# Design review: a nanobody against KhpA

The target is the RNA-binding protein KhpA: MDLLTFIVRELVTKPDEVSVKETNKGNTVIFELSVAPEDTGKIIGKNGKRAQAIRSIMKAKYAKSGKRVVVDILG

The starting nanobody, numbered sequentially along its chain: QLQLVESGGGLVQAGGSLRLSCTASGSVESMGWFRQGPGKEREFVASIRSSNGKTYYVDSVKGRFTISRDNAKNTLYLQMNSLKSEDTAVYYCAALFFRGGDLVIHWGKGTRVTVSS

Predicted structure:
Amino acid sequence: MDLLTFIVRELVTKPDEVSVKETNKGNTVIFELSVAPEDTGKIIGKNGKRAQAIRSIMKAKYAKSGKRVVVDILG
Amino acid sequence: QLQLVESGGGLVQAGGSLRLSCTASGSVESMGWFRQGPGKEREFVASIRSSNGKTYYVDSVKGRFTISRDNAKNTLYLQMNSLKSEDTAVYYCAALFFRGGDLVIHWGKGTRVTVSS
Repeated sequence: MDLLTFIVRELVTKPDEVSVKETNKGNTVIFELSVAPEDTGKIIGKNGKRAQAIRSIMKAKYAKSGKRVVVDILG
Repeated sequence: QLQLVESGGGLVQAGGSLRLSCTASGSVESMGWFRQGPGKEREFVASIRSSNGKTYYVDSVKGRFTISRDNAKNTLYLQMNSLKSEDTAVYYCAALFFRGGDLVIHWGKGTRVTVSS
């Protein structure tokens, strides 16, 4: 998804290796995020804090629609 | 408080041009433009990466829109040429920044662009 891509590209050293696959399953939207292996830590952050922030931003986008949002960081 | 102030929206005929501006009141990492058409979800339009100035566009605006940033003025621009009716939307400035290790996104109030035939 474009918002997730916008966020992640800023966090990584290889923005052209960022890939997002969006899947809709009923009332759930699933984002599968792939980054270069050396960038995984940059999107997870200390104690997972950055990943939590990313998930919160994505959930806020879909709050009005009532959809469940899953951000799955492949790695 | 970070403030994002958009301007430049208006009514324009198809084929026309508009230039949007967004000024940030403080330091930000990355900035971009999103838009929301009637009855649609907010969608990405264009962005510029803070570390290297690389630009990204949604396919539907490539070749027609140009994003740029004046870092000295903390101002983001969107030059919109060859406007089409499907470009009608409220355009939002978005900014990413870090606060105490937390990633934060901030949105402007939006500026309306109406493209008439």

Every structure and binding outcome here comes from computation, and none from experiment.

Variant 1. The binder takes valine in place of Ser47, which rests on target Phe6, and asparagine in place of Arg49, which touches target Pro15 and hydrogen-bonds to the backbone of Arg9 and Val12. With these swaps, predicted binding goes down sharply. No reliable bound structure emerges, so neither swap can be singled out.

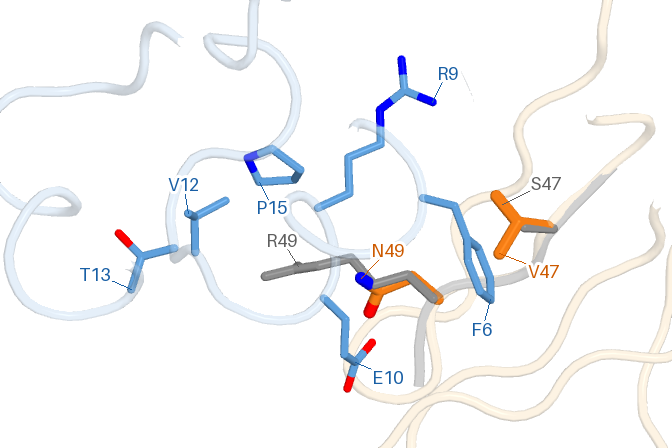
Asparagine for Arg49 and valine for Ser47, overlaid on the earlier pose near target Phe6, Arg9 and Val12, with old side chains gray, new ones orange and target residues blue. These views use one predicted model apiece and draw its polar contacts as dashes; the description keeps to bonds found in a majority of the models.

Variant 2. The binder is altered by tyrosine in place of Ser30, which lies against target Glu10, and glutamine in place of Gly100, which has no stable contact. Its modelled grip is greatly loosened. Its placement becomes uncertain, perhaps because a large ring cannot fit where the serine sat.

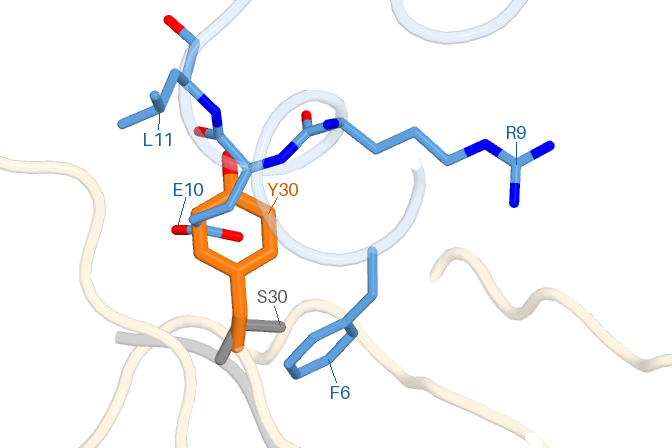
Tyrosine for Ser30, overlaid on the earlier pose near target Phe6 and Glu10.

Variant 3. Histidine goes in place of binder Glu29, which presses against the similarly charged target Glu10, and leucine in place of Ile105, which touches target Ile57. The pair is estimated to boost binding, and this becomes the best design so far. His29 makes no lasting contact here, while Leu105 spans target Leu3 and Ile57. Relief of charge repulsion, wider hydrophobic coverage or both could be responsible.

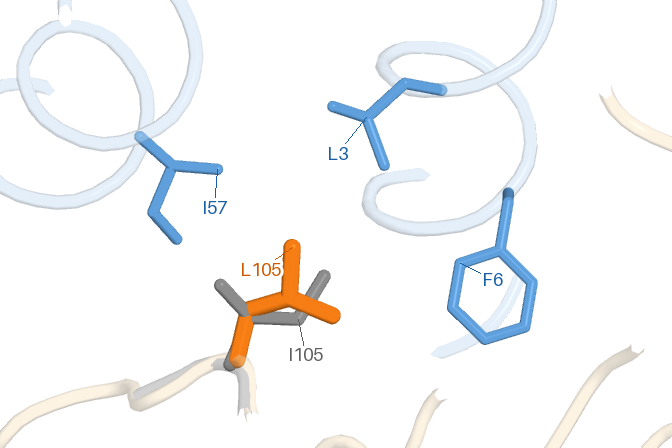
Leucine for Ile105, with target Leu3, Phe6 and Ile57.

Variant 4. The swaps are arginine in place of binder Ser30, beside target Glu10, and tyrosine in place of Leu105, on target Leu3 and Ile57. The predicted direction of binding is steeply downward. The binder finds no dependable position. Arginine might pair with a glutamate in principle, but either new side chain may be too bulky for its site.

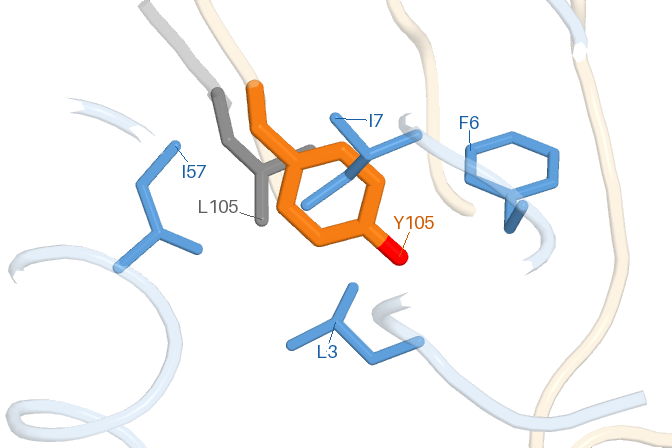
Tyrosine for Leu105, with target Leu3, Ile7 and Ile57.

Variant 5. Alanine goes in place of binder Ser30, against target Glu10, and tyrosine in place of Phe97, which has no regular target partner. The likely effect is stronger predicted binding, and both swaps are carried forward. Ala30 still meets Glu10, Tyr97 stays unengaged, and binder Tyr56 picks up target Met1. These small differences do not clearly explain the gain.

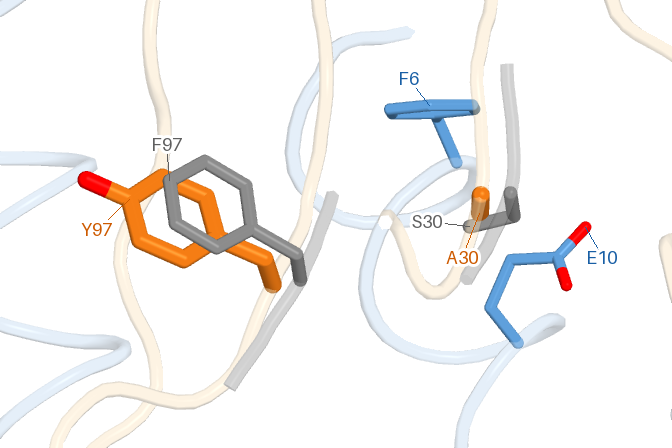
Alanine for Ser30 and tyrosine for Phe97, with target Phe6 and Glu10.

Variant 6. The binder takes leucine in place of Met31, which grazes target Phe6, and tyrosine in place of Leu96, which sits on target Phe6, Ile7 and Glu10. This variant is expected to bind more weakly than the best design so far. Yet Tyr96 keeps those partners, adds target Leu11 and hydrogen-bonds to the Ile7 backbone. The contacts do not account for the loss, though crowding or burial of the hydroxyl might.

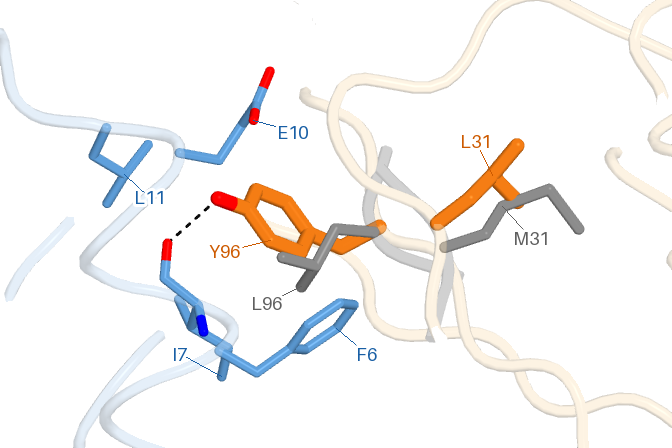
Tyrosine for Leu96 and leucine for Met31, with target Phe6, Ile7, Glu10 and Leu11.

Variant 7. Isoleucine goes in place of binder Arg49, now on the target's Val12 backbone and Pro15, and valine in place of Leu105, on target Leu3 and Ile57. With both swaps made, predicted binding stays about level, and neither is kept. Ile49 leans on target Arg9, Val105 adds target Ile7, and binder Tyr56 hydrogen-bonds to target Asp16. These gains may offset the arginine's lost backbone bond.

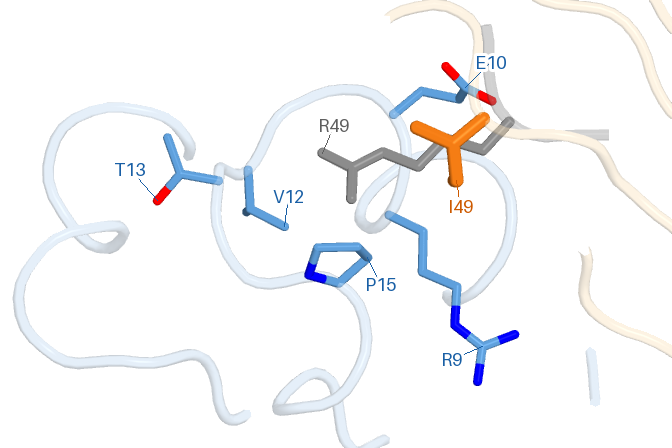
Isoleucine for Arg49, with target Arg9, Val12 and Pro15.

Variant 8. The binder is altered by phenylalanine in place of Arg49, on target Val12 and Pro15, and arginine in place of Tyr56, on target Met1 and Arg9. Its computed grip stays much as it was. Both new residues lie against Arg9, where their packing may make up for the like charge that Arg56 brings.

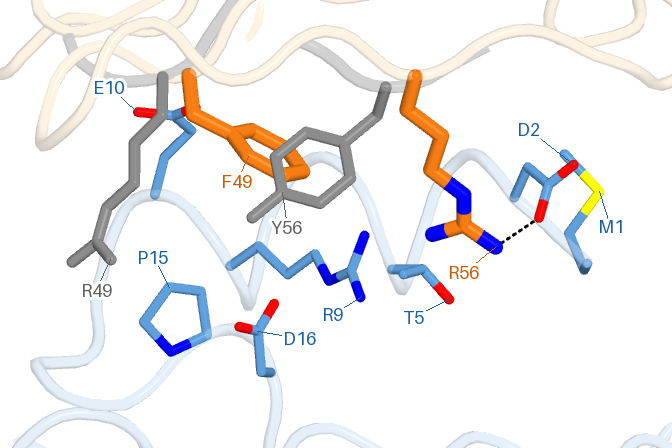
Arginine for Tyr56 and phenylalanine for Arg49, with target Met1, Arg9 and Pro15.

Variant 9. Serine goes in place of binder His29, which now hydrogen-bonds to the backbone of target Glu10, and tyrosine in place of Phe98, which rests on target Arg50. Binding is estimated to be essentially unchanged. Ser29 sits against Glu10, and Tyr98 only brushes target Leu11 and Arg50. A new bond from the backbone of binder Ala30 to Glu10 may compensate.

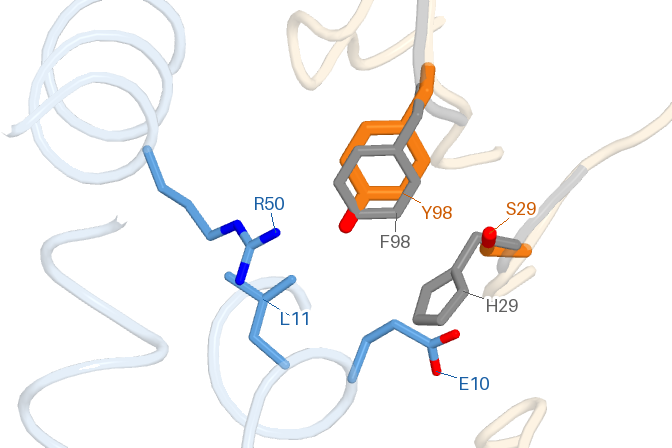
Tyrosine for Phe98 and serine for His29, with target Glu10, Leu11 and Arg50.

Variant 10. The swaps are alanine in place of binder His29, bonded to target Glu10, and proline in place of Leu105, on target Leu3 and Ile57. Predicted binding heads sharply downward. Ala29 hardly reaches Glu10, Pro105 loses Leu3, and binder Phe98 and Leu103 leave target Arg50 and Ile57, respectively. Proline constrains the backbone and may distort this whole binder loop.

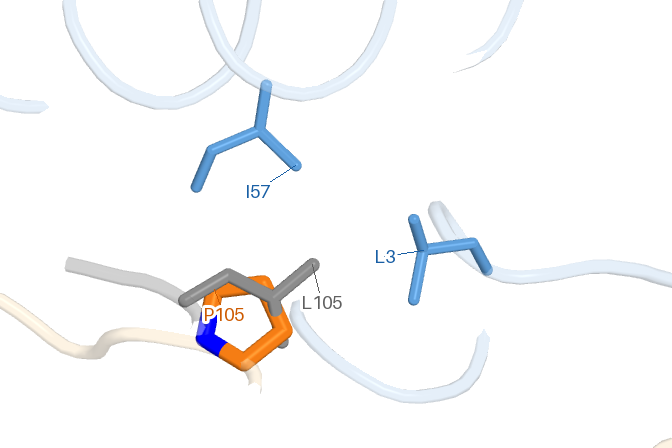
Proline for Leu105, with target Leu3 and Ile57.

Variant 11. The binder takes phenylalanine in place of His29, at the target's Glu10 backbone, and again proline in place of Leu105, on target Leu3 and Ile57. The expected effect is much weaker binding. Phe29 rests on Glu10, but once more Pro105 misses Leu3 and binder Phe98 leaves target Arg50. The repetition points toward proline, although it is never tried alone.

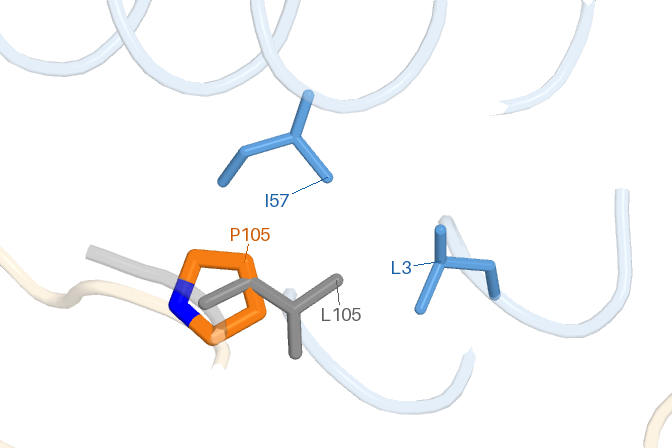
Proline for Leu105, beside target Leu3 and Ile57.

Variant 12. Aspartate goes in place of binder Asn52, which has no consistent contact, and arginine in place of Lys54, which forms a salt bridge with target Asp16. This variant is predicted to bind more strongly than the best design so far, and replaces it. Asp52 remains free, Arg54 keeps the bridge, and binder Arg49 regains the backbone of target Arg9 as binder Tyr56 leaves target Met1. Arginine's broad charged group may suit Asp16 better, but the swaps are not tested separately.

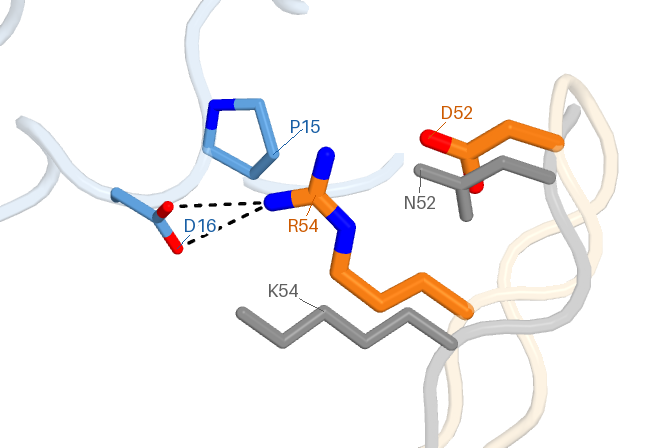
Arginine for Lys54 and aspartate for Asn52, with target Pro15 and Asp16.

Variant 13. The binder takes tyrosine in place of Phe98, on target Arg50, and leucine in place of Val104, which skims target Ile57. With these swaps, predicted binding roughly stays put. Tyr98 lightly touches target Leu11 and Arg50, and Leu104 remains marginal. Both swaps are conservative, which may be why little changes.

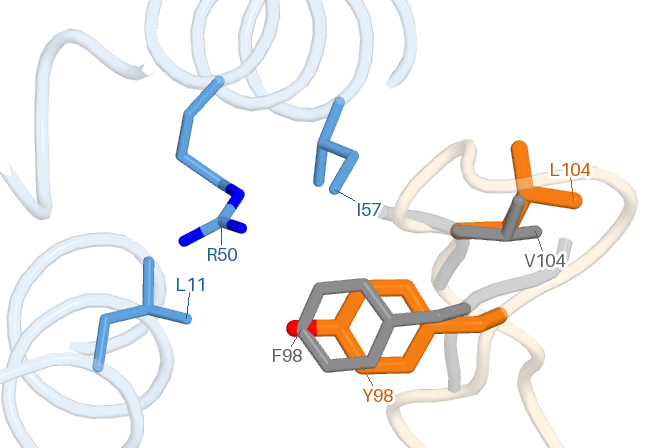
Tyrosine for Phe98 and leucine for Val104, with target Leu11, Arg50 and Ile57.

Variant 14. The binder is altered by isoleucine in place of Tyr56, on target Arg9, and glutamine in place of Phe98, on target Arg50. Its modelled hold becomes far looser. Ile56 still meets Arg9 and Gln98 hydrogen-bonds to Arg50, so neither partner is lost. Aromatic rings offer arginine a broad face to lie against, and removing one or both may be the cost.

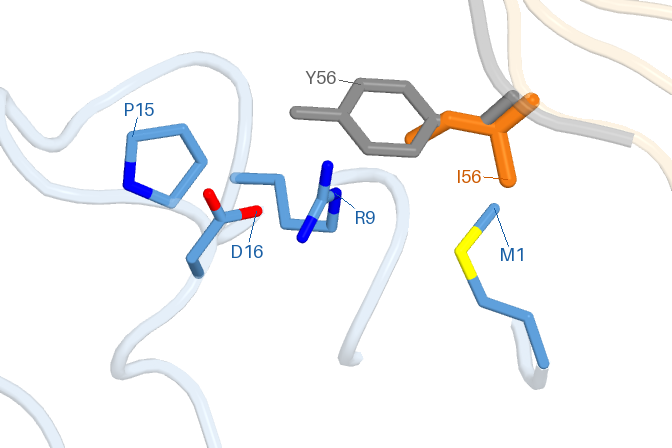
Isoleucine for Tyr56, with target Arg9, Pro15 and Asp16.

Variant 15. Tyrosine goes in place of binder Phe98, on target Arg50, and threonine in place of Asp102, which just reaches target Lys49. The estimate shows no real change in binding. Tyr98 again brushes target Leu11 and Arg50, and Thr102 grazes target Ala53. Either ring seems acceptable at position 98.

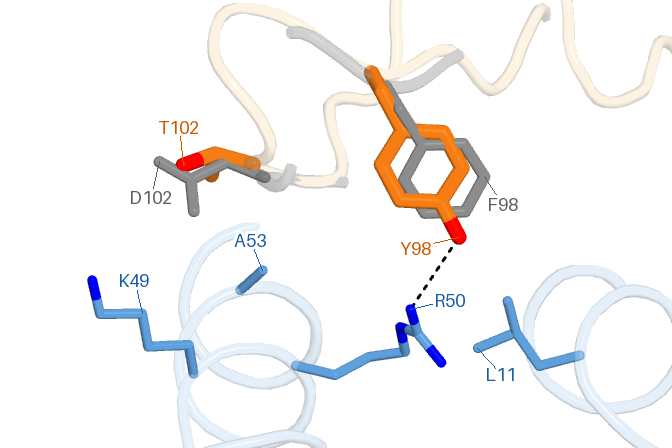
Tyrosine for Phe98 and threonine for Asp102, with target Lys49, Arg50 and Ala53.

Variant 16. The swaps are phenylalanine in place of binder His29, bonded to the target's Glu10 backbone, and isoleucine in place of Asp102, at the edge of target Lys49. Predicted binding moves in no clear direction. Phe29 covers target Glu10 and Leu11, perhaps making up for the lost bond, while Ile102 only skims target Ala53. Tolerance of Phe29 here further implicates proline in variant 11.

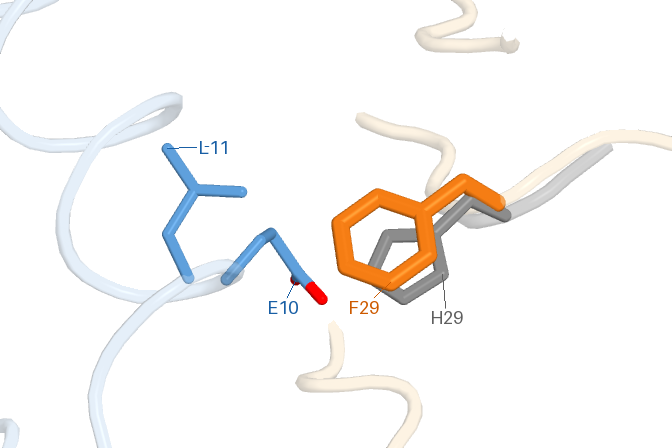
Phenylalanine for His29, with target Glu10 and Leu11.

Variant 17. The binder takes tyrosine in place of Gly32, in faint contact with target Phe6, and leucine in place of Tyr56, on target Arg9. The likely effect, as modelled, is far weaker binding. No trustworthy complex results. A ring at position 32 may collide with Phe6, or leucine may be a poor partner for Arg9.

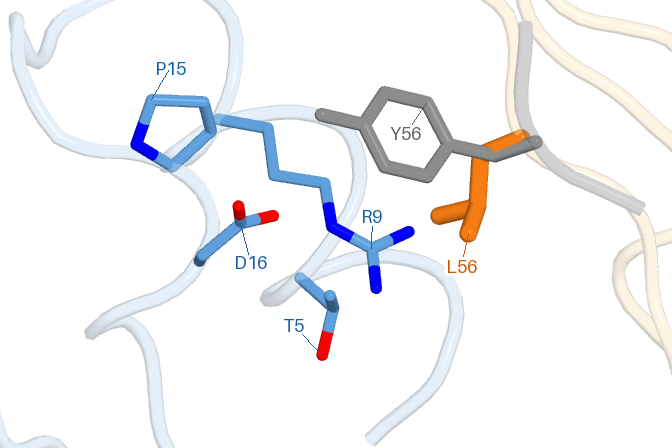
Leucine for Tyr56, overlaid on the earlier pose near target Arg9, Pro15 and Asp16.

Variant 18. Threonine goes in place of binder Gly32, close to target Phe6, and glutamine in place of Arg49, which engages target Arg9, Val12 and Pro15. This variant is expected to bind far more weakly than the best design so far. Its position is again unresolved. Position 32 may lack room for a side chain, though glutamine at 49, like asparagine earlier, could also contribute.

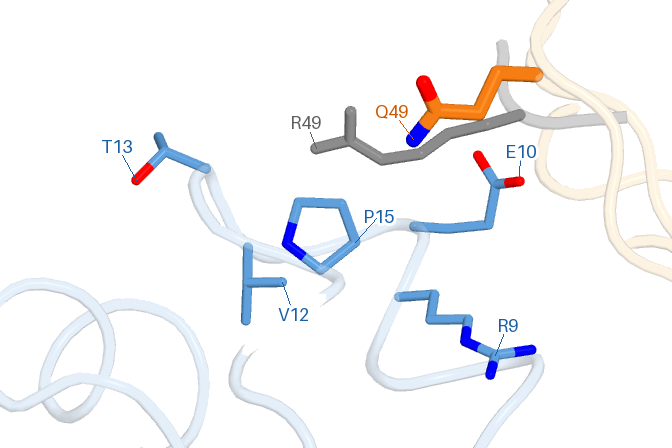
Glutamine for Arg49, overlaid on the earlier pose near target Arg9, Val12 and Pro15.

The best design overall is variant 12, which carries His29, Ala30, Asp52, Arg54, Tyr97 and Leu105. Its interface is confidently modelled, and its predicted binding is far better than that of the starting nanobody.

Its sequence: QLQLVESGGGLVQAGGSLRLSCTASGSVHAMGWFRQGPGKEREFVASIRSSDGRTYYVDSVKGRFTISRDNAKNTLYLQMNSLKSEDTAVYYCAALYFRGGDLVLHWGKGTRVTVSS

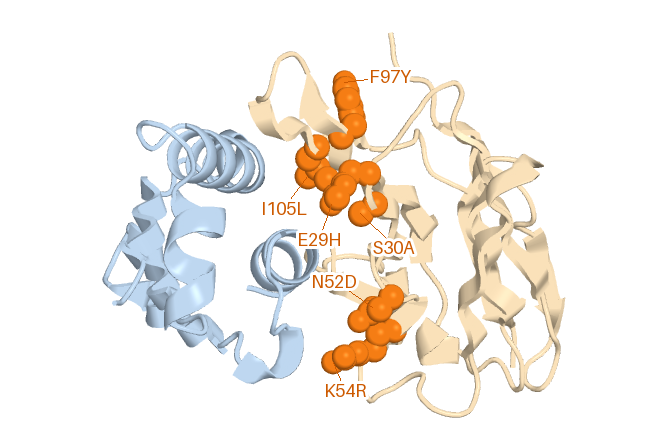
The whole final complex, with the target pale blue, the binder pale orange and side chains that differ from the start as orange spheres.

The predictions favor hydrophobic cover for the target's helical Leu3, Phe6, Ile7 and Ile57, supplied by binder Phe34, Phe44, Leu96, Leu103, Leu105 and Trp107. Around target Glu10, which binder Ser50 hydrogen-bonds, they favor a small residue at binder position 30 and a non-acidic one at 29. At the target's charged residues, the preferred design sets Arg54 against Asp16, Tyr56 against Arg9 and an aromatic ring at 98 against Arg50. Binder Arg49 holds the target backbone, although variants with isoleucine or phenylalanine there, the latter with arginine at 56, fare about as well.

Because every swap comes paired with another, the cautions are inferences. The predictions argue against bulk at binder positions 30 and 32, tyrosine at 96, and proline or tyrosine at 105. They also cast doubt on valine at 47, asparagine or glutamine at 49, leucine or isoleucine at 56, and glutamine at 98. An added contact or hydrogen bond does not by itself mean better predicted binding.